Mutations in an antibody Fv against a bacterial monooxygenase

The target is a bacterial monooxygenase: MITVLVKFKISNELNLKTLKEKFIETSTLYVDVEGLLRKNYIADIEKGYAGGVYTFTKIEFAKKWFDEERIKWITERYSKPEITYFESPVIVDNEKNKIIS

The starting Fv, numbered sequentially along each chain, is: VH: QVQLVQSGAEVKKPGASVKVSCKGSGYTDRRLFFHWVRQAPGQRLEWIGEIHVRRRIIKYNQKFKGRVTLTVDISASTAYMELSSLRSEDTAVYYCARSIPERRRYFLDIWGQGTLVTVSS VL: DVVMTQSPLSLPVTPGEPASISCRSSQSHGGISNDPFLNWYLQKPGQSPQLLIYGASNRASGVPDRFSGSGSGTDFTLKISRVEAEDVGVYYCMQLSPGTFTFGQGTKVEIK

Predicted complex (target, then binder):
Amino acid sequence: MITVLVKFKISNELNLKTLKEKFIETSTLYVDVEGLLRKNYIADIEKGYAGGVYTFTKIEFAKKWFDEERIKWITERYSKPEITYFESPVIVDNEKNKIIS
Amino acid sequence: QVQLVQSGAEVKKPGASVKVSCKGSGYTDRRLFFHWVRQAPGQRLEWIGEIHVRRRIIKYNQKFKGRVTLTVDISASTAYMELSSLRSEDTAVYYCARSIPERRRYFLDIWGQGTLVTVSS
Amino acid sequence: DVVMTQSPLSLPVTPGEPASISCRSSQSHGGISNDPFLNWYLQKPGQSPQLLIYGASNRASGVPDRFSGSGSGTDFTLKISRVEAEDVGVYYCMQLSPGTFTFGQGTKVEIK
């Protein structure tokens, strides 16, 4: 399992309501993406950041998703993203009553 | 040769329900959405909702939420739209269409032939 | 609530001449979307709609190069450089907004 943290600066013009609308607009693009188990859109309006937390089954799928075109698209829509990859050797999923290892 | 073939025209009374089918052929990928769009006589196109074939994730236009139900039968490659509590203003041609959302592409590239639903007393 | 407004609503044309259709989104300032999720469809008489332009400016497969789209923000334009008899029908712009798709009123293009 791989967790990807994506963080980028957002415009001062975006409030939480407007940002949520931009997130909803793009949300269907993530439906059934290969290897993507979950994406949490994240925001910190006070500090002027947004992003996403992604869980992928494998690093290959995560790297395939965050290619040069995807990074350019995020940069144009918001700003250049900071992308950090982590192994997730253990996941506790209380919604599904599972410990995944 | 991807095609969407819809069920035939229907005549209904006010208060009834209608279920329109949309059968897909010429494709094997289930990573797609079926959309439903209607057009009343002399009116603009109006989006009703969408359903993802594989994931069964559904969005409805708020106008129709509570009266519309979207389903899919994966084994039959068929999508269904059921509209309940029919009124005369629901008289329209109902289209199914598909999209395959990827990257920055989200558009309705293939459309069914349309199904005329007439609601009259 | 997004409203898409097309102009003109009726466009009589002479074959061989150019045509231009505009589409305006009612999006408030600060924009719910400044992204090119704007599409153009043609509905020929007696037919279902067909995709012409996606992402404001990209021609769909099989669409002749006399069709072009442009614009950004709230203002978009479809141009036909040289109208042909087969181009008659109703043209719709469509924008993805949060949770829904919104179509313009349509522009009826016909030979005068």

All structures and effects on binding described here are computed predictions, and none has been measured.

The first step mutates light Ile32 to Gln, and predicted affinity is essentially unaltered. This CDR-L1 residue grazes target Lys22 as isoleucine and target Glu76 as glutamine, while heavy Tyr106 gains contact with target Leu29. Trading one marginal contact for another apparently matters little, and the start remains the running best.

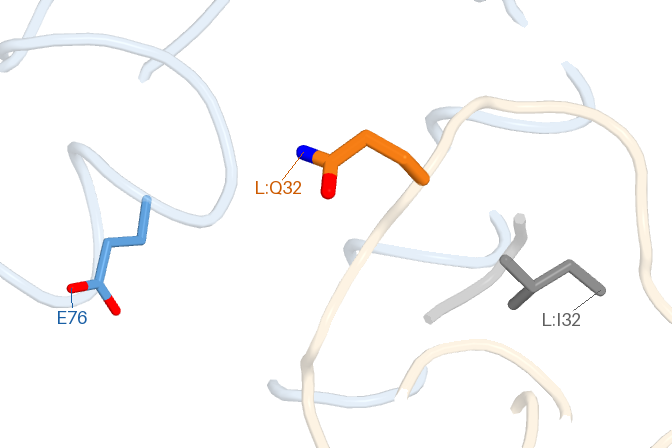
Light Ile32 to Gln near target Glu76, with the old side chain gray, the new one orange and the target blue. Throughout, dashed lines are the polar contacts of just the one model drawn; the text counts only contacts that most of the models share.

Mutating heavy Arg54 to Asn and heavy Arg55 to His probably brings a large loss in affinity, by the prediction. Both CDR-H2 arginines form salt bridges with target Asp32, and heavy Arg55 also rests on target Val31. The variant cannot be placed reliably, but its shorter, largely neutral side chains would be poorer partners for a carboxylate.

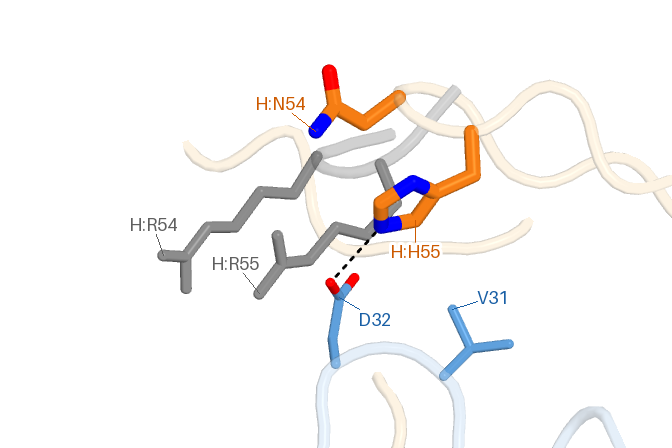
Heavy Arg54 to Asn and Arg55 to His, with target Val31 and Asp32.

For the heavy Arg31 to Tyr variant, computed binding strength shrinks sharply. The CDR-H1 arginine lies against target Asp32, pairing with its charge and hydrogen bonding to its backbone. No dependable pose emerges with tyrosine, which cannot supply the salt bridge and may be awkward to accommodate.

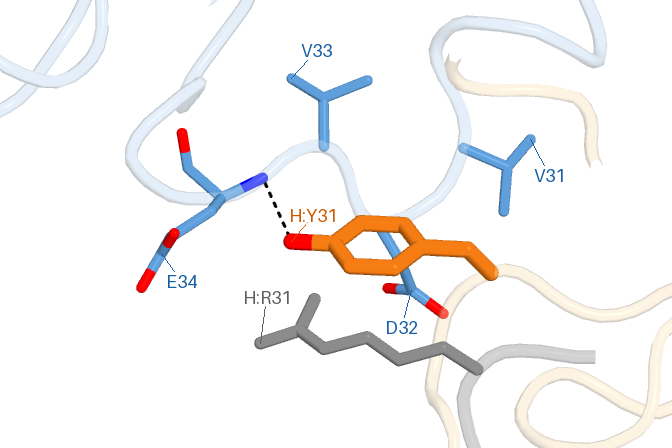
Heavy Arg31 to Tyr, with target Val31, Asp32, Val33 and Glu34.

Swapped into the running best, heavy His52 to Arg and light Ile32 to Trp severely impair modelled binding. The CDR-H2 histidine fits against target Val31 and Asp32, whereas the isoleucine only brushes target Lys22. Either larger residue could crowd the interface, but the new arrangement is uncertain and the effects cannot be separated.

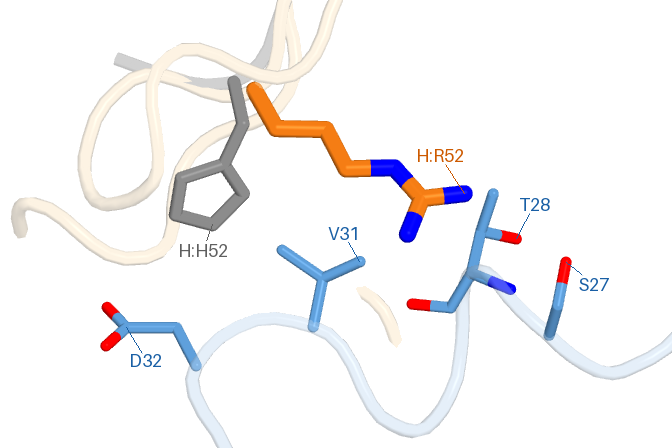
Heavy His52 to Arg, overlaid on the earlier pose with target Ser27, Thr28, Val31 and Asp32.

Here light Asn34 to Trp and light Asp35 to Gln keep predicted binding about steady. Neither CDR-L1 position holds a consistent target contact before or after. In CDR-H3, heavy Arg104 leaves target Trp73 for a salt bridge with target Asp67, while heavy Arg103 loses its bridge to target Glu69. These shifts may offset each other, and the pair is not kept.

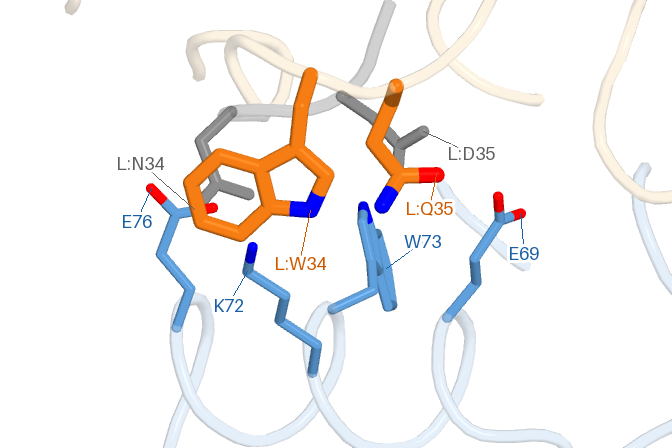
Light Asn34 to Trp and Asp35 to Gln, with target Glu69, Lys72, Trp73 and Glu76.

With heavy Phe33 to Thr and heavy Arg104 to Tyr, predicted affinity is compromised. The phenylalanine covers target Thr28 and Val31, and the arginine lies on target Trp73. The variant has no trustworthy pose, so a loss of nonpolar packing with the small threonine is only one possible explanation.

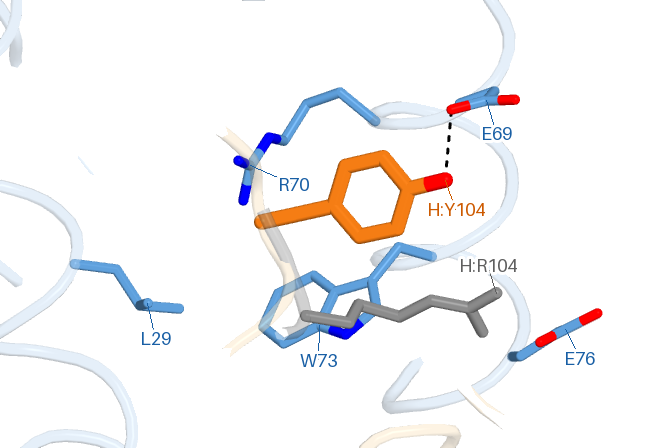
Heavy Arg104 to Tyr, with target Leu29, Glu69, Arg70, Trp73 and Glu76.

The computed result for heavy Arg104 to Phe with light Asp35 to Tyr is a probable gain in affinity. Where arginine meets only target Trp73, phenylalanine also reaches target Glu69 and Arg70. A neutral ring plausibly suits the indole and avoids repulsion from target Arg70, although its effect is not isolated. Light Tyr35 just reaches target Glu76, and light Ile32 settles against target Arg77 and Tyr78. Both mutations enter the running best.

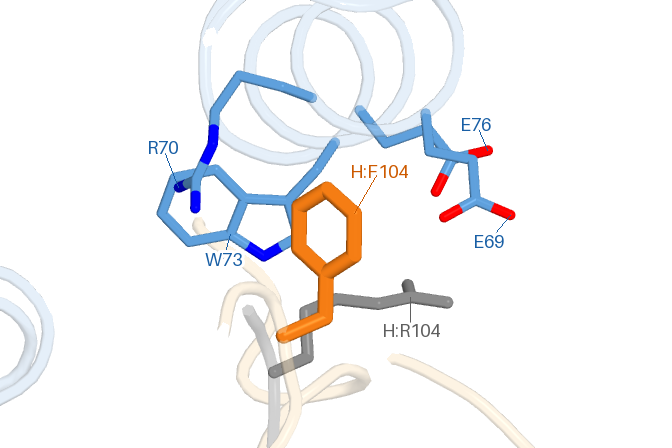
Heavy Arg104 to Phe, with target Glu69, Arg70, Trp73 and Glu76.

For the variant with heavy Phe33 to Leu and heavy Arg54 to Lys, predicted binding strength shrinks. Leucine keeps the contact with target Thr28 but loses target Val31, while lysine preserves the salt bridge to target Asp32. Heavy Arg30 also replaces heavy Arg31 on that aspartate. Reduced cover of the valine is a plausible cost, though either mutation could be responsible.

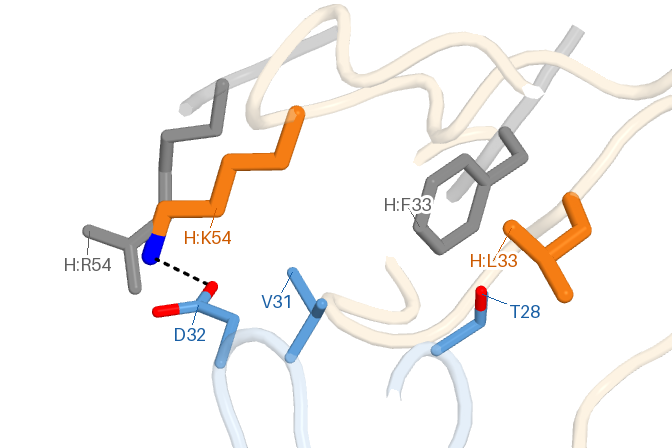
Heavy Phe33 to Leu and Arg54 to Lys, with target Thr28, Val31 and Asp32.

Introduced into the running best, heavy Arg31 to Tyr and light Ser97 to Arg greatly impair expected binding. The CDR-L3 serine only skims target Glu25, and the variant's contacts cannot be assigned. The tyrosine mutation, which removes a salt bridge to target Asp32 and is very damaging alone, could account for the result.

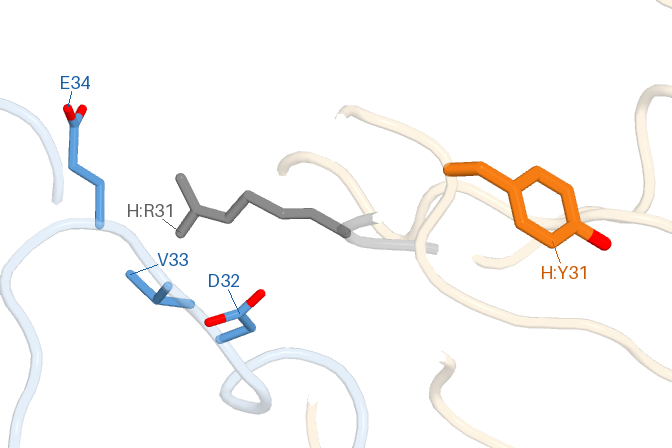
Heavy Arg31 to Tyr, overlaid on the earlier pose with target Asp32, Val33 and Glu34.

In this step heavy Lys59 to Gly and light Ser97 to Phe lower predicted binding steeply. The lysine lightly touches target Ile24, Ser27 and Thr28, and the serine target Glu25. Such faint contacts do not explain the loss, and no reliable pose is obtained. Glycine might loosen CDR-H2, or light position 97 might lack room for a large residue.

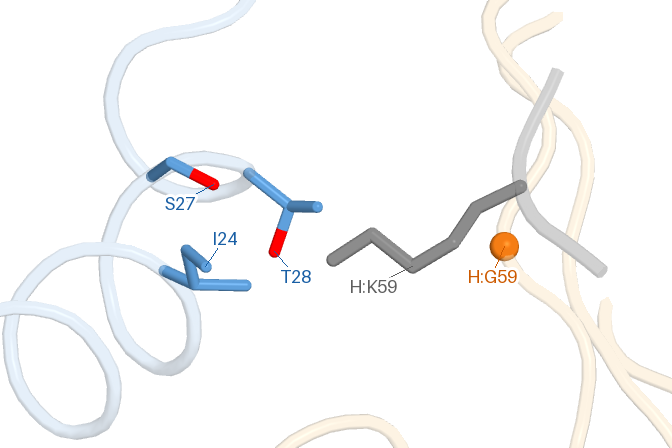
Heavy Lys59 to Gly, with target Ile24, Ser27 and Thr28.

For heavy Tyr106 to Phe with light Tyr35 to Leu, modelled affinity is about unaltered. Without its hydroxyl, the CDR-H3 ring keeps target Leu29 but loses target Thr28, and light position 35 still grazes target Glu76. A new backbone hydrogen bond between light Ser33 and target Arg77 may compensate. The running best is unchanged.

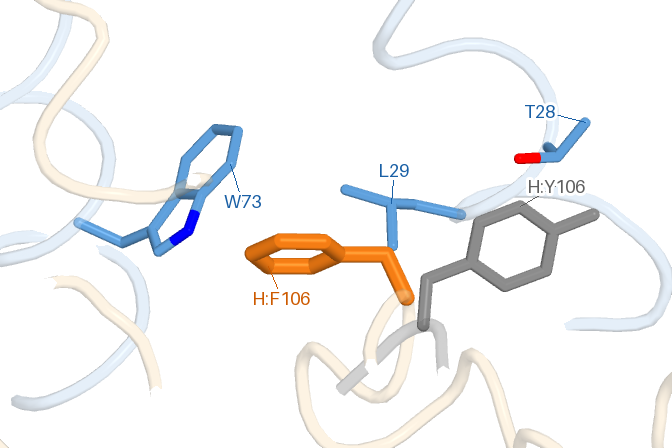
Heavy Tyr106 to Phe, with target Thr28, Leu29 and Trp73.

Heavy His52 to Ile with light Pro98 to Gly reads as a loss in predicted affinity. Isoleucine retains target Val31 but exchanges target Asp32 for Thr28, and heavy Arg31 loses its salt bridge and hydrogen bond to the aspartate. In CDR-L3, glycine replaces proline's packing against target Glu21 and Glu25 with a backbone hydrogen bond to the latter. The weaker hold around target Asp32 may be the cost.

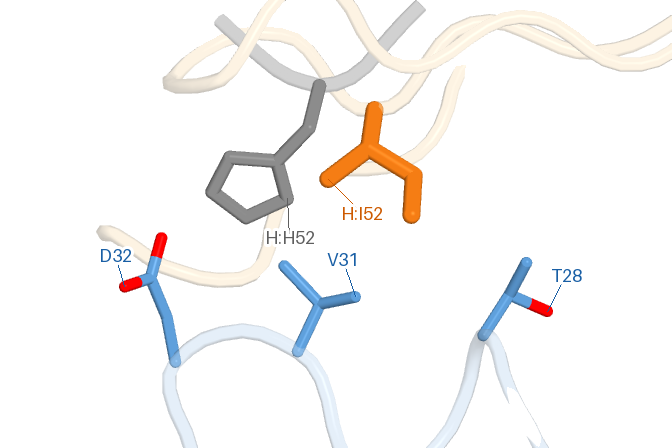
Heavy His52 to Ile, with target Thr28, Val31 and Asp32.

For the variant with light Tyr35 to Asp and light Pro98 to Gly, computed binding strength grows. The restored aspartate gives up tyrosine's slight touch on target Glu76. Glycine again hydrogen bonds to target Glu25, plausibly through the backbone NH that proline lacks, and heavy Arg30 takes over target Asp32 from heavy Arg31. Both mutations are carried forward. Neither is isolated, but the result casts suspicion on heavy Ile52 in the preceding step.

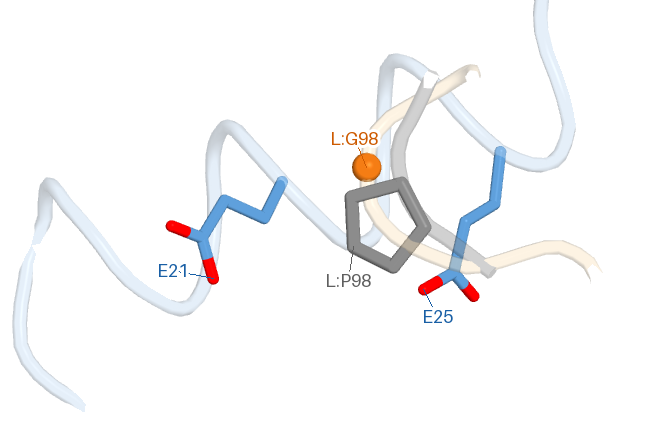
Light Pro98 to Gly, with target Glu21 and Glu25.

Placed in the running best, light Gly30 to Ser and light Ser33 to Phe impair predicted binding. Light position 30 loses its faint contacts, while phenylalanine lies against target Leu14, Lys22 and Tyr78, where serine only brushes target Arg77. However, light Ile32 loses its packing with target Lys22 and Arg77, suggesting that the ring competes with its neighbour.

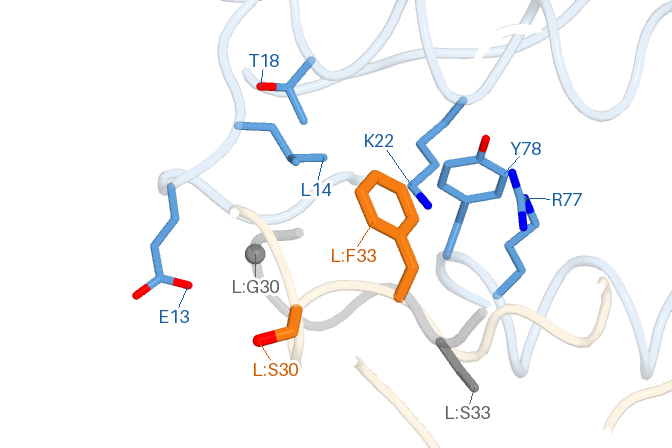
Light Gly30 to Ser and Ser33 to Phe, with target Glu13, Leu14, Thr18, Lys22, Arg77 and Tyr78.

Here light Gly30 to Leu keeps modelled binding roughly steady. Like glycine, leucine only skims target Glu13 and Leu14, so its added nonpolar surface probably stays mostly exposed. It is not retained.

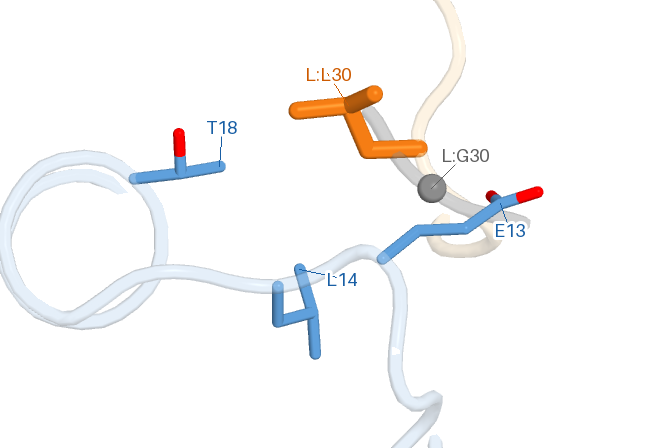
Light Gly30 to Leu, with target Glu13, Leu14 and Thr18.

With heavy Arg105 to Tyr, predicted affinity is improved, and the variant becomes the running best. Both side chains make only glancing contact with target Leu29, and hydrogen bonds from heavy Glu50 and Lys59 to the target are lost, so the contacts do not explain the gain. Removing a charge from a run of arginines may steady CDR-H3.

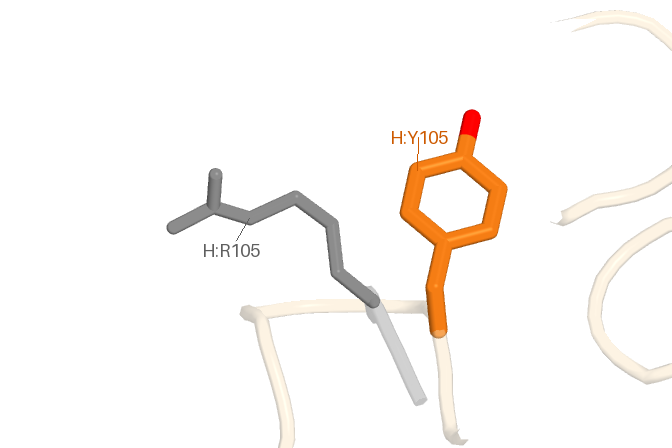
Heavy Arg105 to Tyr, with no target residue near enough to draw.

For heavy His52 to Pro with light Asn34 to Ile, the prediction is a probable loss in affinity. Proline gives up histidine's contacts with target Val31 and Asp32, and heavy Arg54 loses its salt bridge to the aspartate, perhaps because CDR-H2 is distorted. Light position 34 stays marginal beside target Lys22, though it may contribute. Neither mutation is kept.

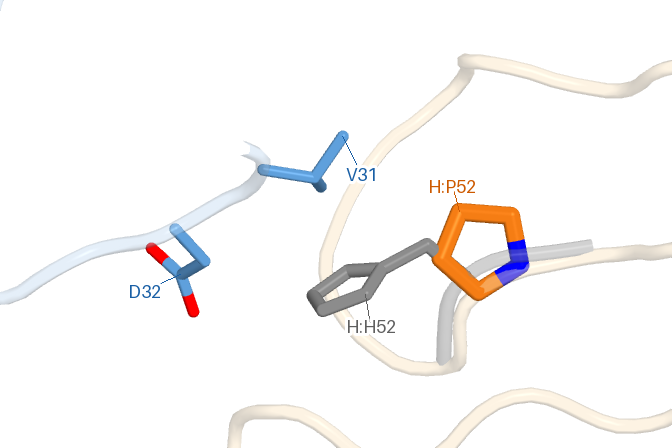
Heavy His52 to Pro, with target Val31 and Asp32.

The overall best, predicted to bind far better than the start, carries heavy Arg104 to Phe, heavy Arg105 to Tyr and light Pro98 to Gly: VH: QVQLVQSGAEVKKPGASVKVSCKGSGYTDRRLFFHWVRQAPGQRLEWIGEIHVRRRIIKYNQKFKGRVTLTVDISASTAYMELSSLRSEDTAVYYCARSIPERFYYFLDIWGQGTLVTVSS VL: DVVMTQSPLSLPVTPGEPASISCRSSQSHGGISNDPFLNWYLQKPGQSPQLLIYGASNRASGVPDRFSGSGSGTDFTLKISRVEAEDVGVYYCMQLSGGTFTFGQGTKVEIK

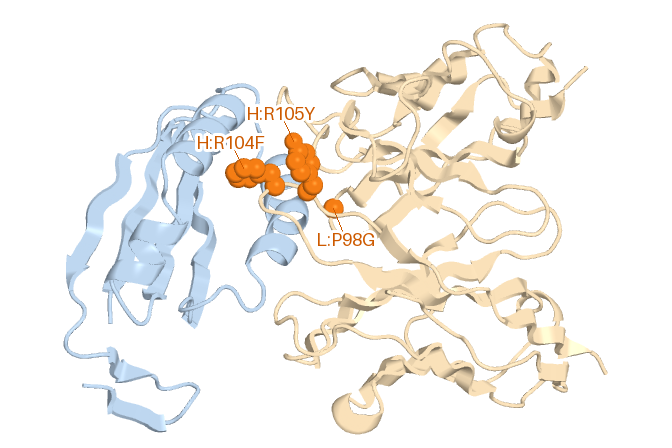
The final complex, with the target pale blue, the binder pale orange and side chains that differ from the start as orange spheres.

The predictions favor positive charge around target Asp32, supplied by heavy Arg30, Arg54 and Arg55, with heavy Arg31 hydrogen bonding to the nearby target backbone. Target Val31 is covered by the rings of heavy Phe33 and His52 and by heavy Ile57. In CDR-H3, the favored designs pair heavy Arg103 with target Asp67 and Glu69, set a phenylalanine at heavy 104 against target Trp73, and prefer tyrosine to arginine at heavy 105. The light chain supplies nonpolar packing, with its Ile32 against target Leu14, Lys22, Arg77 and Tyr78 and its Phe37 against target Glu25, Thr26 and Leu29, while the backbone of light Gly98 bonds to target Glu25.

The predictions argue most directly against tyrosine at heavy 31. Paired mutations also caution against neutralizing heavy 54 and 55 together, replacing heavy His52, shrinking heavy Phe33 or Lys59, and adding bulk at light 33 or 97. Larger side chains at the peripheral light positions 30, 34 and 35 show no clear benefit of their own.